Nanobody variants against a carboxymuconolactone decarboxylase-like protein

The nanobody covers a mostly helical surface of its target, a carboxymuconolactone decarboxylase-like domain-containing protein. Near the target's N-terminus, a loop and the following helix present hydrophobic side chains to CDR3. CDR1 lies against a polar helical stretch, while CDR2 and parts of the other two loops meet a region rich in arginine and glutamate.

Target sequence: MSREKTELPKTFVAFSDRFPELQDAHQQLGKVLADAGPLDEKSRALVKLGVCVGAGRESALKSHIRRSLELGITRKEIEHALVLGMNSIGFPATVAAWQWAQEALSKE

Starting nanobody: QWQLVESGGGLVQAGGSLRLSCTASGFTLSFYYMAWYRQTAGNEREWVAFISDEGTTNYAKSVKGRFTISRDNAKNTVYLQMNSLKPEDTAVYYCATLVDPPWDGDDYYYWGQGTPVTVSS

The two are predicted to dock like this:
Amino acid sequence: MSREKTELPKTFVAFSDRFPELQDAHQQLGKVLADAGPLDEKSRALVKLGVCVGAGRESALKSHIRRSLELGITRKEIEHALVLGMNSIGFPATVAAWQWAQEALSKE
Amino acid sequence: QWQLVESGGGLVQAGGSLRLSCTASGFTLSFYYMAWYRQTAGNEREWVAFISDEGTTNYAKSVKGRFTISRDNAKNTVYLQMNSLKPEDTAVYYCATLVDPPWDGDDYYYWGQGTPVTVSS
């Protein structure tokens, strides 16, 4: 992990205490989505990378890259997923996402 | 309130085995990725093993083939079976829940208190 082991943030705890039913519903939605079709865990992770690229969500993309690495997805597979949508979202947006990804993939 | 409690650590001879347990309360462990880390004095915590919410596992090179992570969702517990222990496995072992809040995808860990393991030569 390139990030220090950060304890659960006060904001997340406060939100979860304020809206416990939303937290539970969010977790259940994730399970339902995972079970909704035949894609395996690694394939679903790669799809989420593509969604993050298309949505332009830098922090989410970096997080999903770290998750992908934990699942055993290779750097080459991650980079392929990052560029796969270029003919849909355009070259500048793809390069921006690739630059963010290099930061998450950069281990010493 | 969330709580992770590790147990099963202790003193063991090199070549021996230990089984660590980590029991969660205050949240449903089956929704989360779980990991074991270890720490020696003066060093950063080192990743040891990982298990996804669907059961996919991964291991650090130094422990692959010797350690096995597993989970029992009915008991809200994750385990680390440590075989063929070496003196270099001596550390405080922590279990951790990886939390990915629904906003902005930062990675946050919720940690247990740790259980010490000593492997004597």
């Amino acid at each position: 992990m390139s990030r220090e082991k950060t304890e659960l943030p006060k904001t997340f705890v406060a939100f979860s205490d304020r809206f416990p039913e939303l937290q539970d519903a969010h977790q259940q939605l994730g399970k339902v989505l995972a079970d909704a079709g035949p894609l395996d865990e690694k394939s679903r992770a790669l799809v989420k990378l593509g969604v993050c690229v298309g949505a332009g969500r830098e922090s989410a993309l970096k997080s999903h890259i770290r998750r992908s690495l934990e699942l055993g997805i290779t750097r080459k597979e991650i980079e392929h997923a990052l560029v796969l949508g270029m003919n849909s979202i355009g070259f500048p947006a793809t390069v921006a996402a690739w630059q963010w990804a290099q930061e998450a993939l950069s281990k010493e | 309130q969330w709580q992770l409690v590790e147990s099963g650590g202790g003193l063991v001879q090199a070549g021996g085995s230990l089984r660590l347990s980590c029991t969660a309360s205050g949240f449903t462990l089956s929704f989360y990725y779980m990991a074991w880390y270890r720490q020696t004095a003066g060093n950063e915590r080192e990743w040891v093993a990982f298990i996804s919410d669907e059961g996919t596992t991964n291991y650090a090179k130094s422990v692959k083939g010797r350690f096995t992570i597993s989970r029992d969702n009915a008991k809200n517990t994750v385990y680390l079976q440590m075989n063929s222990l070496k003196p270099e496995d001596t550390a405080v072992y922590y279990c951790a829940t990886l939390v990915d809040p629904p906003w902005d995808g930062d990675d946050y860990y919720y940690w247990g208190q740790g259980t010490p393991v000593t492997v004597s030569s």

All structures and binding effects described here are computed, and none has been measured. Residues are numbered sequentially along each chain, without an antibody numbering scheme. Every swap is in the binder, and each mutant is built on and compared with the baseline, the best design up to that point.

1. The swap is tyrosine 109 to methionine, at a CDR3 position whose backbone hydrogen-bonds to the backbones of target Thr6 and Leu8. It is predicted to be tolerated, with no real change, and the baseline stays. Met109 keeps only the bond to Leu8. Main-chain pairing needs no particular side chain, which may explain why the ring is dispensable.

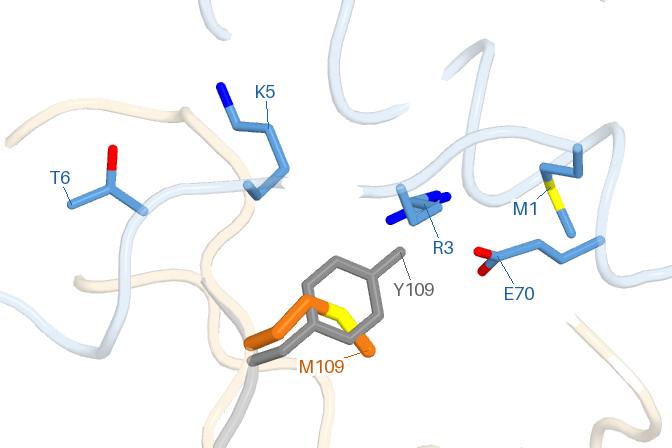
Tyrosine 109 to methionine near target Lys5, Thr6 and Glu70, with the old side chain gray, the new one orange and target residues blue. Throughout, dashed lines are the polar contacts of just the one model drawn; the description keeps to bonds found in a majority of the models.

2. In CDR3, aspartate 106 to serine replaces a residue that only grazes target Arg66. The predicted effect is positive, and Ser106 enters the baseline. The serine sits at the edge of contact with target Ser59 and Ser63. Such light contacts do not explain the gain, although shedding a poorly paired charge from an acidic loop may help.

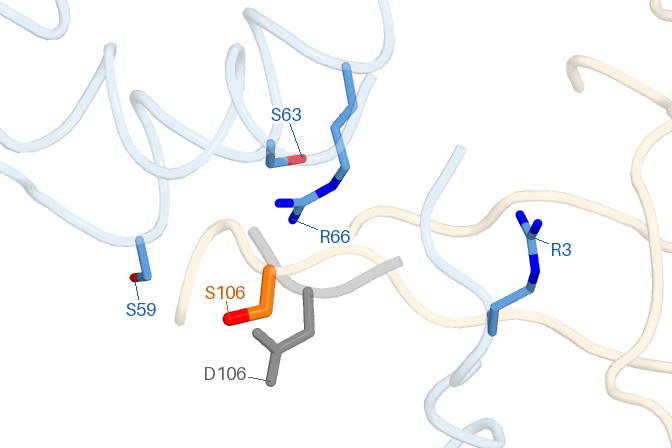
Aspartate 106 to serine, with target Ser59, Ser63 and Arg66.

3. Asparagine 58 to leucine alters a CDR2 side chain that hydrogen-bonds to the backbone of target Glu70. The predicted loss is large, so Asn58 stays. The mutant cannot be placed reliably on the target. Leucine is similar in size but has no amide, suggesting that the hydrogen bond matters more than filling the space.

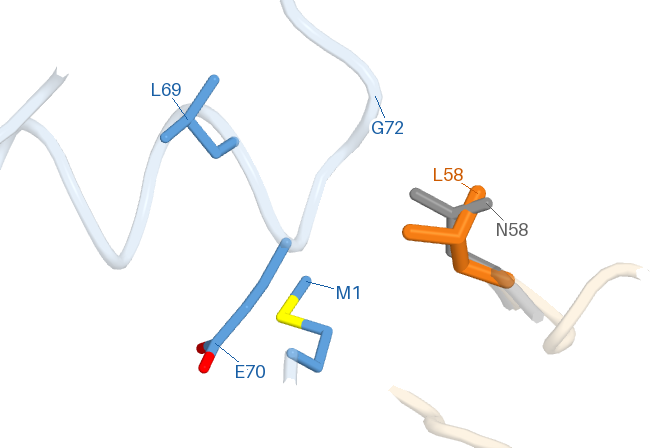
Asparagine 58 to leucine beside target Leu69, Glu70 and Gly72.

4. Aspartate 104 to alanine changes a CDR3 residue whose backbone hydrogen-bonds to target Ser59. The modelled interaction gets weaker, and the swap is dropped. Ala104 merely brushes Ser59, and binder Phe31 loses its packing against target Lys31. Since the lost bond comes from the main chain, the aspartate may act indirectly by shaping the loop.

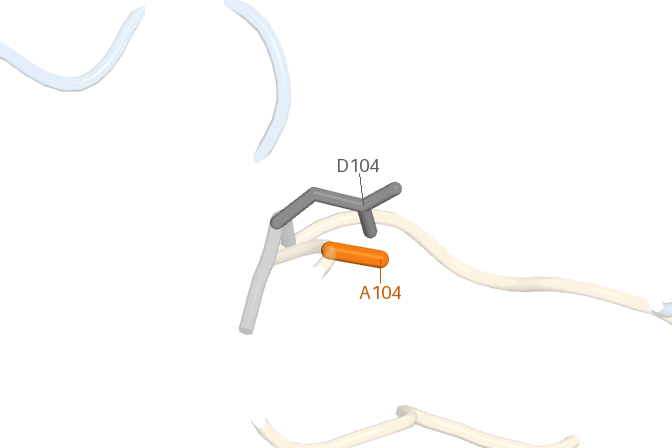
Aspartate 104 to alanine, with no target residue near enough to be drawn.

5. Next door, glycine 105 to threonine adds a side chain where CDR3 has only faint contact with target Ser59 and Ala60. This mutant underperforms in silico, and the baseline keeps its glycine. Thr105 does rest against Ser59, but a branched residue probably restricts a backbone that benefits from glycine's freedom.

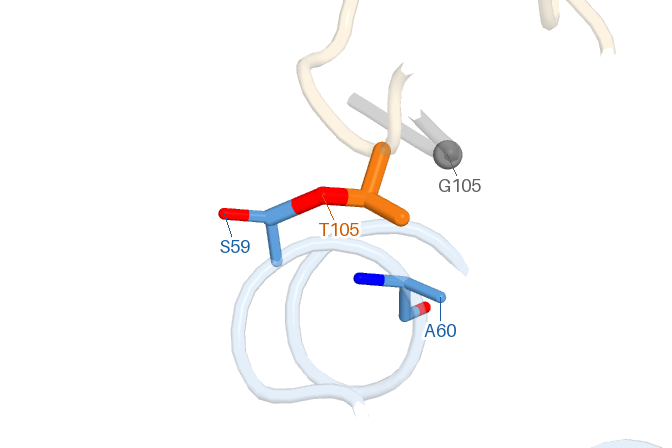
Glycine 105 to threonine next to target Ser59 and Ala60.

6. Serine 106 to tyrosine puts a ring where CDR3 lightly meets target Ser59 and Ser63. The predicted effect is neutral, leaving Ser106 in place. Tyr106 packs against Ser59 and hydrogen-bonds to it, while binder Phe31 loses contact with target Lys31. There seems to be room for bulk here, with the local gain perhaps offset elsewhere.

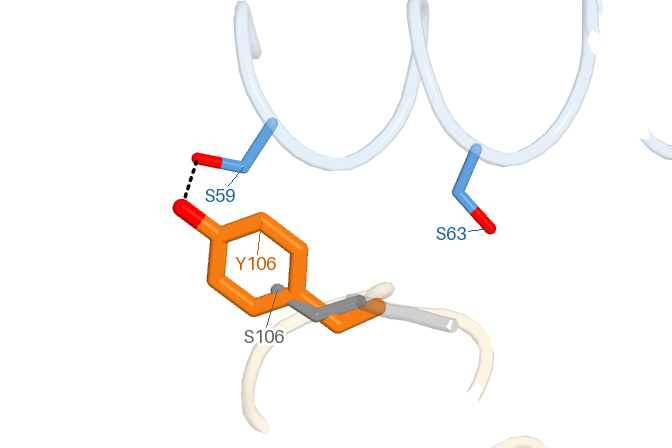
Serine 106 to tyrosine, with target Ser59 and Ser63.

7. Aspartate 107 to serine removes a CDR3 carboxylate that forms salt bridges with target Arg66 and Arg67 and a hydrogen bond with Ser63. Modelled binding is about the same, and Asp107 is retained. Ser107 hydrogen-bonds to Arg67 and, through its backbone, to Ser63. Binder Asp100 takes up a salt bridge with Arg67, and binder Tyr37 and Gly105 gain hydrogen bonds, though some other contacts lapse. This rearrangement plausibly covers for the missing charge.

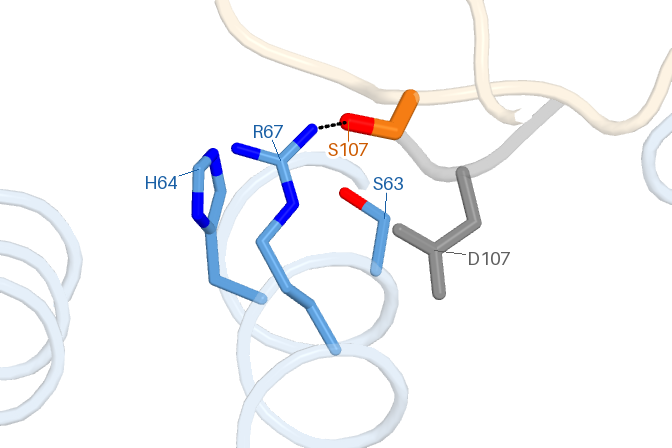
Aspartate 107 to serine near target Ser63, His64 and Arg67, with the old binder superimposed on the new pose.

8. In CDR2, serine 52 to alanine deletes the hydroxyl that hydrogen-bonds to target Glu41. The swap is predicted to be severely damaging and is discarded. No dependable bound arrangement emerges. So large an effect from so small a change suggests that the bond from hydroxyl to carboxylate helps anchor this loop.

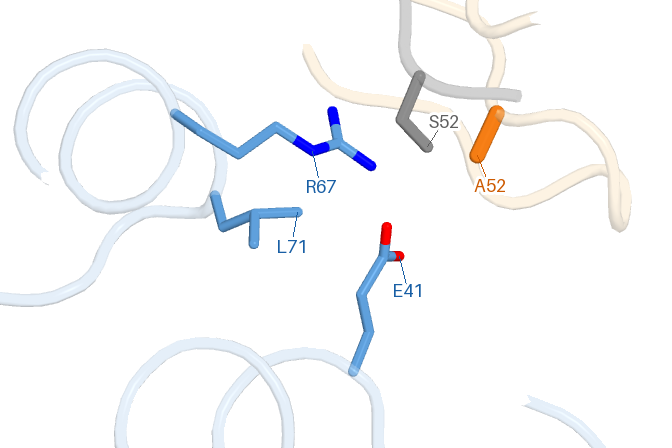
Serine 52 to alanine beside target Glu41, Arg67 and Leu71.

9. Tyrosine 108 to phenylalanine trims a CDR3 side chain lying against target Thr6, Leu8 and Pro9. The mutant performs on a par with the baseline in silico and is not adopted. Phe108 contacts target Leu8, Pro9 and Phe12. Binder Asp100 gains polar contacts, while some packing on target Lys5 and Leu8 disappears. The ring, more than its hydroxyl, appears to be what suits this hydrophobic patch.

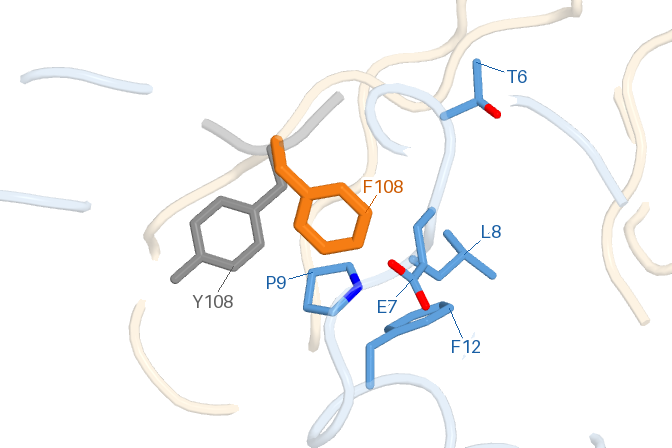
Tyrosine 108 to phenylalanine among target Thr6, Leu8, Pro9 and Phe12.

10. Serine 52 to glutamate returns to the CDR2 hydrogen bond with target Glu41. The modelled interaction gets far weaker, and Ser52 remains. There is no trustworthy pose to inspect, but the swap probably sets one carboxylate against another. Like alanine, a charged glutamate side chain cannot donate the bond that serine supplies.

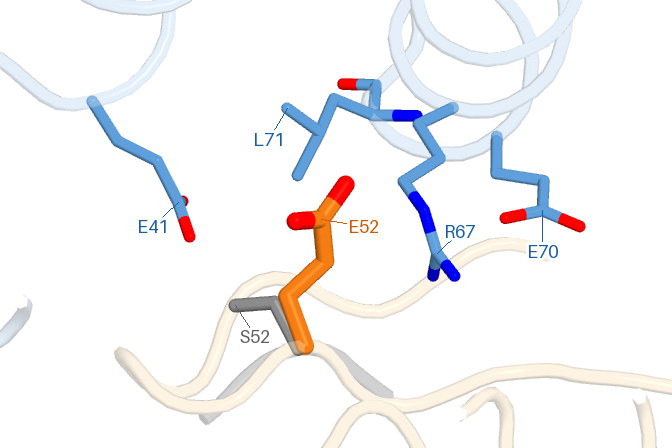
Serine 52 to glutamate near target Glu41, Arg67, Glu70 and Leu71, with the mutant overlaid on the earlier design's pose.

11. Phenylalanine 50 to arginine replaces a CDR2 ring that rests on target Glu70 and Leu71. The predicted effect is strongly negative, so the baseline keeps Phe50. The mutant's position on the target is uncertain. Although arginine could in principle pair with Glu70, this spot seems to favor a flat, nonpolar surface against the leucine.

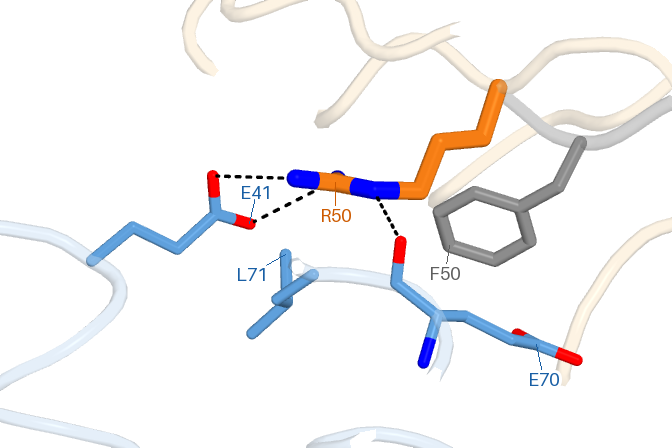
Phenylalanine 50 to arginine, with target Glu41, Glu70 and Leu71.

12. In CDR1, tyrosine 33 to aspartate exchanges a ring packed against target Arg67 for a short acid. The mutant outperforms the baseline in silico and takes its place. Asp33 forms a salt bridge with Arg67, which binder Asp107 gives up. New hydrogen bonds join binder Tyr37, Asn58 and Gly105 to target Glu70, Leu69 and His64, respectively. Charge pairing is the likely benefit, and the smaller side chain may also let its neighbors settle closer.

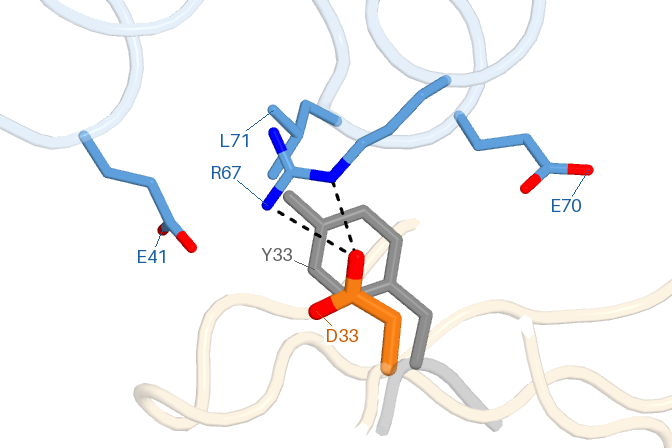
Tyrosine 33 to aspartate near target Glu41, Arg67, Glu70 and Leu71.

13. This mutant combines tyrosine 32 to phenylalanine with tyrosine 108 to leucine. In CDR1, Tyr32 hydrogen-bonds to target Gln23 and leans on Gln27, while in CDR3, Tyr108 lies along target Thr6 through Pro9. The result is a predicted loss, and neither swap is kept. Phe32 retains only the Gln27 contact, and Leu108 meets target Ser63 and Arg66 as the binder shifts. Either the missing hydrogen bond or the departure from the N-terminal loop could be responsible.

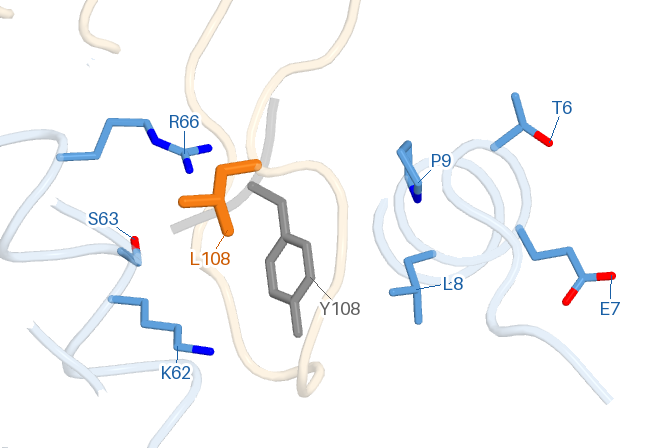
Tyrosine 108 to leucine, with target Thr6 through Pro9, Ser63 and Arg66.

14. Asparagine 58 to tyrosine comes together with proline 101 to arginine. In CDR2, Asn58 hydrogen-bonds to the backbones of target Leu69 and Glu70, and in CDR3, Pro101 sits against target Phe12. The pair is predicted to be highly damaging, and the baseline is unchanged. No reliable complex is obtained. The result echoes the earlier loss of the Asn58 amide, but a charge beside Phe12 could also contribute, and the effects cannot be separated.

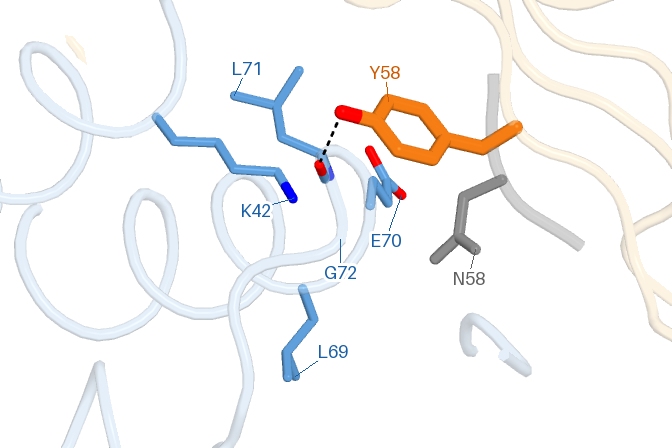
Asparagine 58 to tyrosine beside target Lys42 and Leu69 through Gly72.

15. Tyrosine 109 to arginine changes a CDR3 residue that now packs against target Lys5, hydrogen-bonds to Glu70 and pairs its backbone with Thr6 and Leu8. The mutant underperforms by a wide margin in silico, so Tyr109 stays. Its binding mode is unresolved. Because methionine is tolerated on an earlier baseline, positive charge near target Lys5 and Arg66 is a likelier cause than loss of the ring.

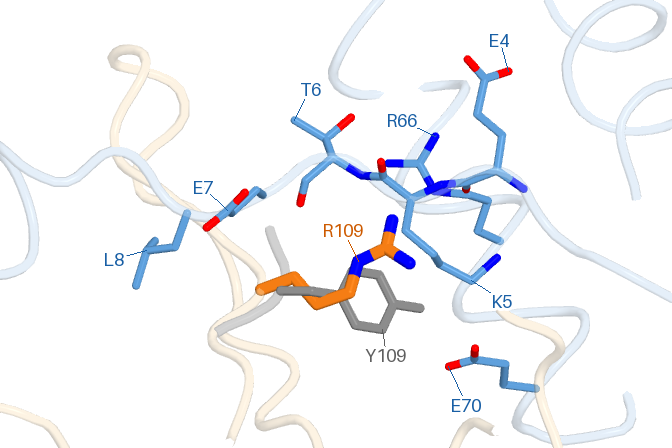
Arginine in place of tyrosine 109 near target Lys5, Arg66 and Glu70, with the mutant superimposed on the earlier design's pose.

16. Aspartate 33 to glutamine neutralizes the CDR1 side of the salt bridge with target Arg67. The predicted effect is negative, and Asp33 is retained. Gln33 simply packs against the arginine, and binder Tyr37 loses its hydrogen bond to target Glu70. With both tyrosine and glutamine trailing aspartate, negative charge looks like the useful property here.

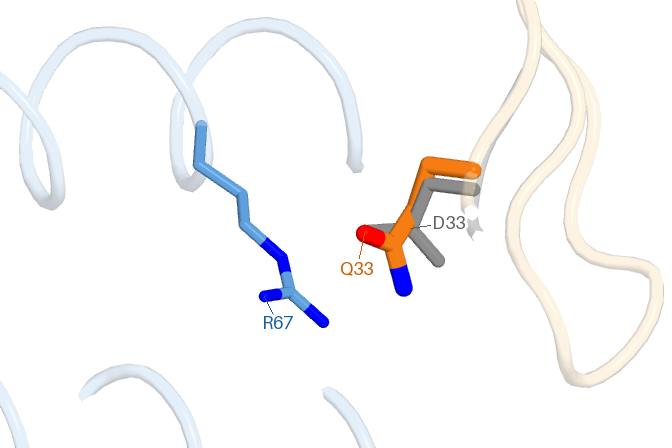
Aspartate 33 to glutamine next to target Arg67.

17. Aspartate 100 to glutamate and proline 101 to leucine change adjacent CDR3 residues. The backbone of Asp100 hydrogen-bonds to target His26, and Pro101 contacts target Phe12. Together the swaps are predicted to be advantageous, and both join the baseline. Glu100 packs against and hydrogen-bonds to target His64, while Leu101 covers target Pro9 and Phe12. Binder Trp103 gains packing on target Thr11 and Phe15, and binder Asp53 pairs with target Arg67, though a few contacts elsewhere are lost. Longer reach and fuller hydrophobic coverage may both help, but neither swap can be credited alone.

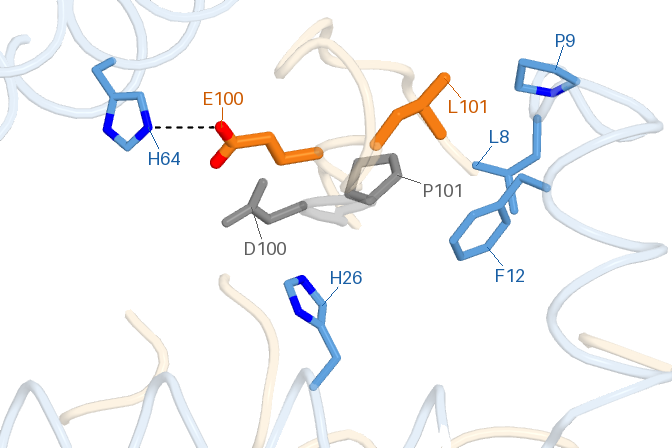
Aspartate 100 to glutamate and proline 101 to leucine, with target Pro9, Phe12, His26 and His64.

18. Aspartate 33 to glutamine is paired with glycine 105 to tyrosine. In CDR1, Asp33 forms its salt bridge with target Arg67, and in CDR3, the backbone of Gly105 hydrogen-bonds to target Ser63. The modelled interaction gets weaker, and both swaps are dropped. Gln33 hydrogen-bonds to target Glu70 and Tyr105 lies against target Arg57 and Ala60, but Arg67 loses its salt bridges to binder positions 33 and 53. The loss fits the earlier single swaps at 33 and 105, although the tyrosine's own share is unknown.

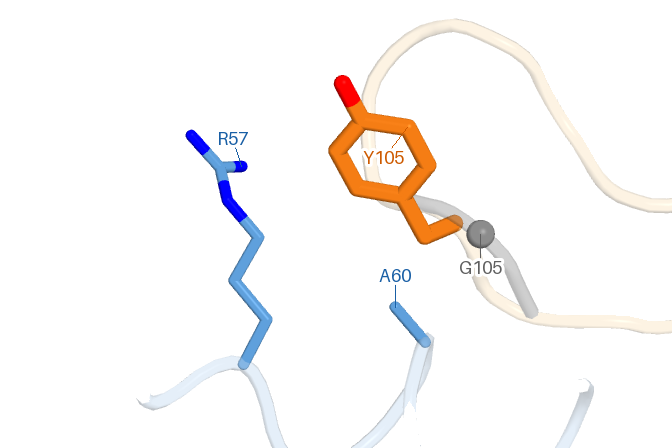
Glycine 105 to tyrosine near target Arg57 and Ala60.

The best design overall is mutant 17, which carries tyrosine 33 to aspartate, aspartate 100 to glutamate, proline 101 to leucine and aspartate 106 to serine. It far outperforms the starting nanobody in silico, and its interface is predicted with moderate confidence.

Final nanobody: QWQLVESGGGLVQAGGSLRLSCTASGFTLSFYDMAWYRQTAGNEREWVAFISDEGTTNYAKSVKGRFTISRDNAKNTVYLQMNSLKPEDTAVYYCATLVELPWDGSDYYYWGQGTPVTVSS

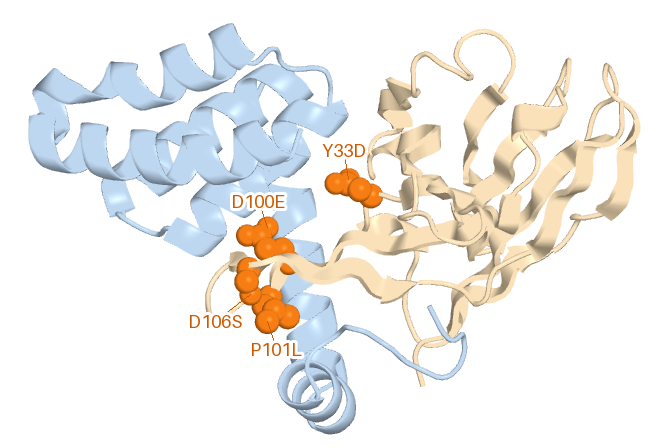
The whole final complex, with the target pale blue, the binder pale orange and the side chains that differ from the start as orange spheres.

On the target's charged region, the predictions favor a CDR2 with a nonpolar ring at 50 against target Glu70 and Leu71, a small hydroxyl at 52 for target Glu41, and an amide at 58 for the backbone of target Glu70. Every mutant that alters one of these shows a large predicted loss. Target Arg67 is best served by an acid at binder position 33. Binder Asp107 pairs with target Arg66, although serine is tolerated there in a model where another acid takes over Arg67.

On the patch around target Leu8, Pro9 and Phe12, the predictions favor hydrophobic cover, supplied by binder Trp2, Val99, Leu101, Pro102, Trp103, Tyr108 and Tyr110. Most of these are supported by modelled contacts alone. Leu101 is favored in combination with Glu100, which reaches target His64, and position 108 accepts either tyrosine or phenylalanine. Elsewhere in CDR3, the models prefer aspartate at 104, glycine at 105 and an uncharged residue such as serine or tyrosine at 106.

The predictions argue against arginine at binder positions 50 and 109, removal of the hydrogen-bond donors at 52 and 58, a neutral residue at 33, and added bulk at 105, even where that bulk makes new contacts.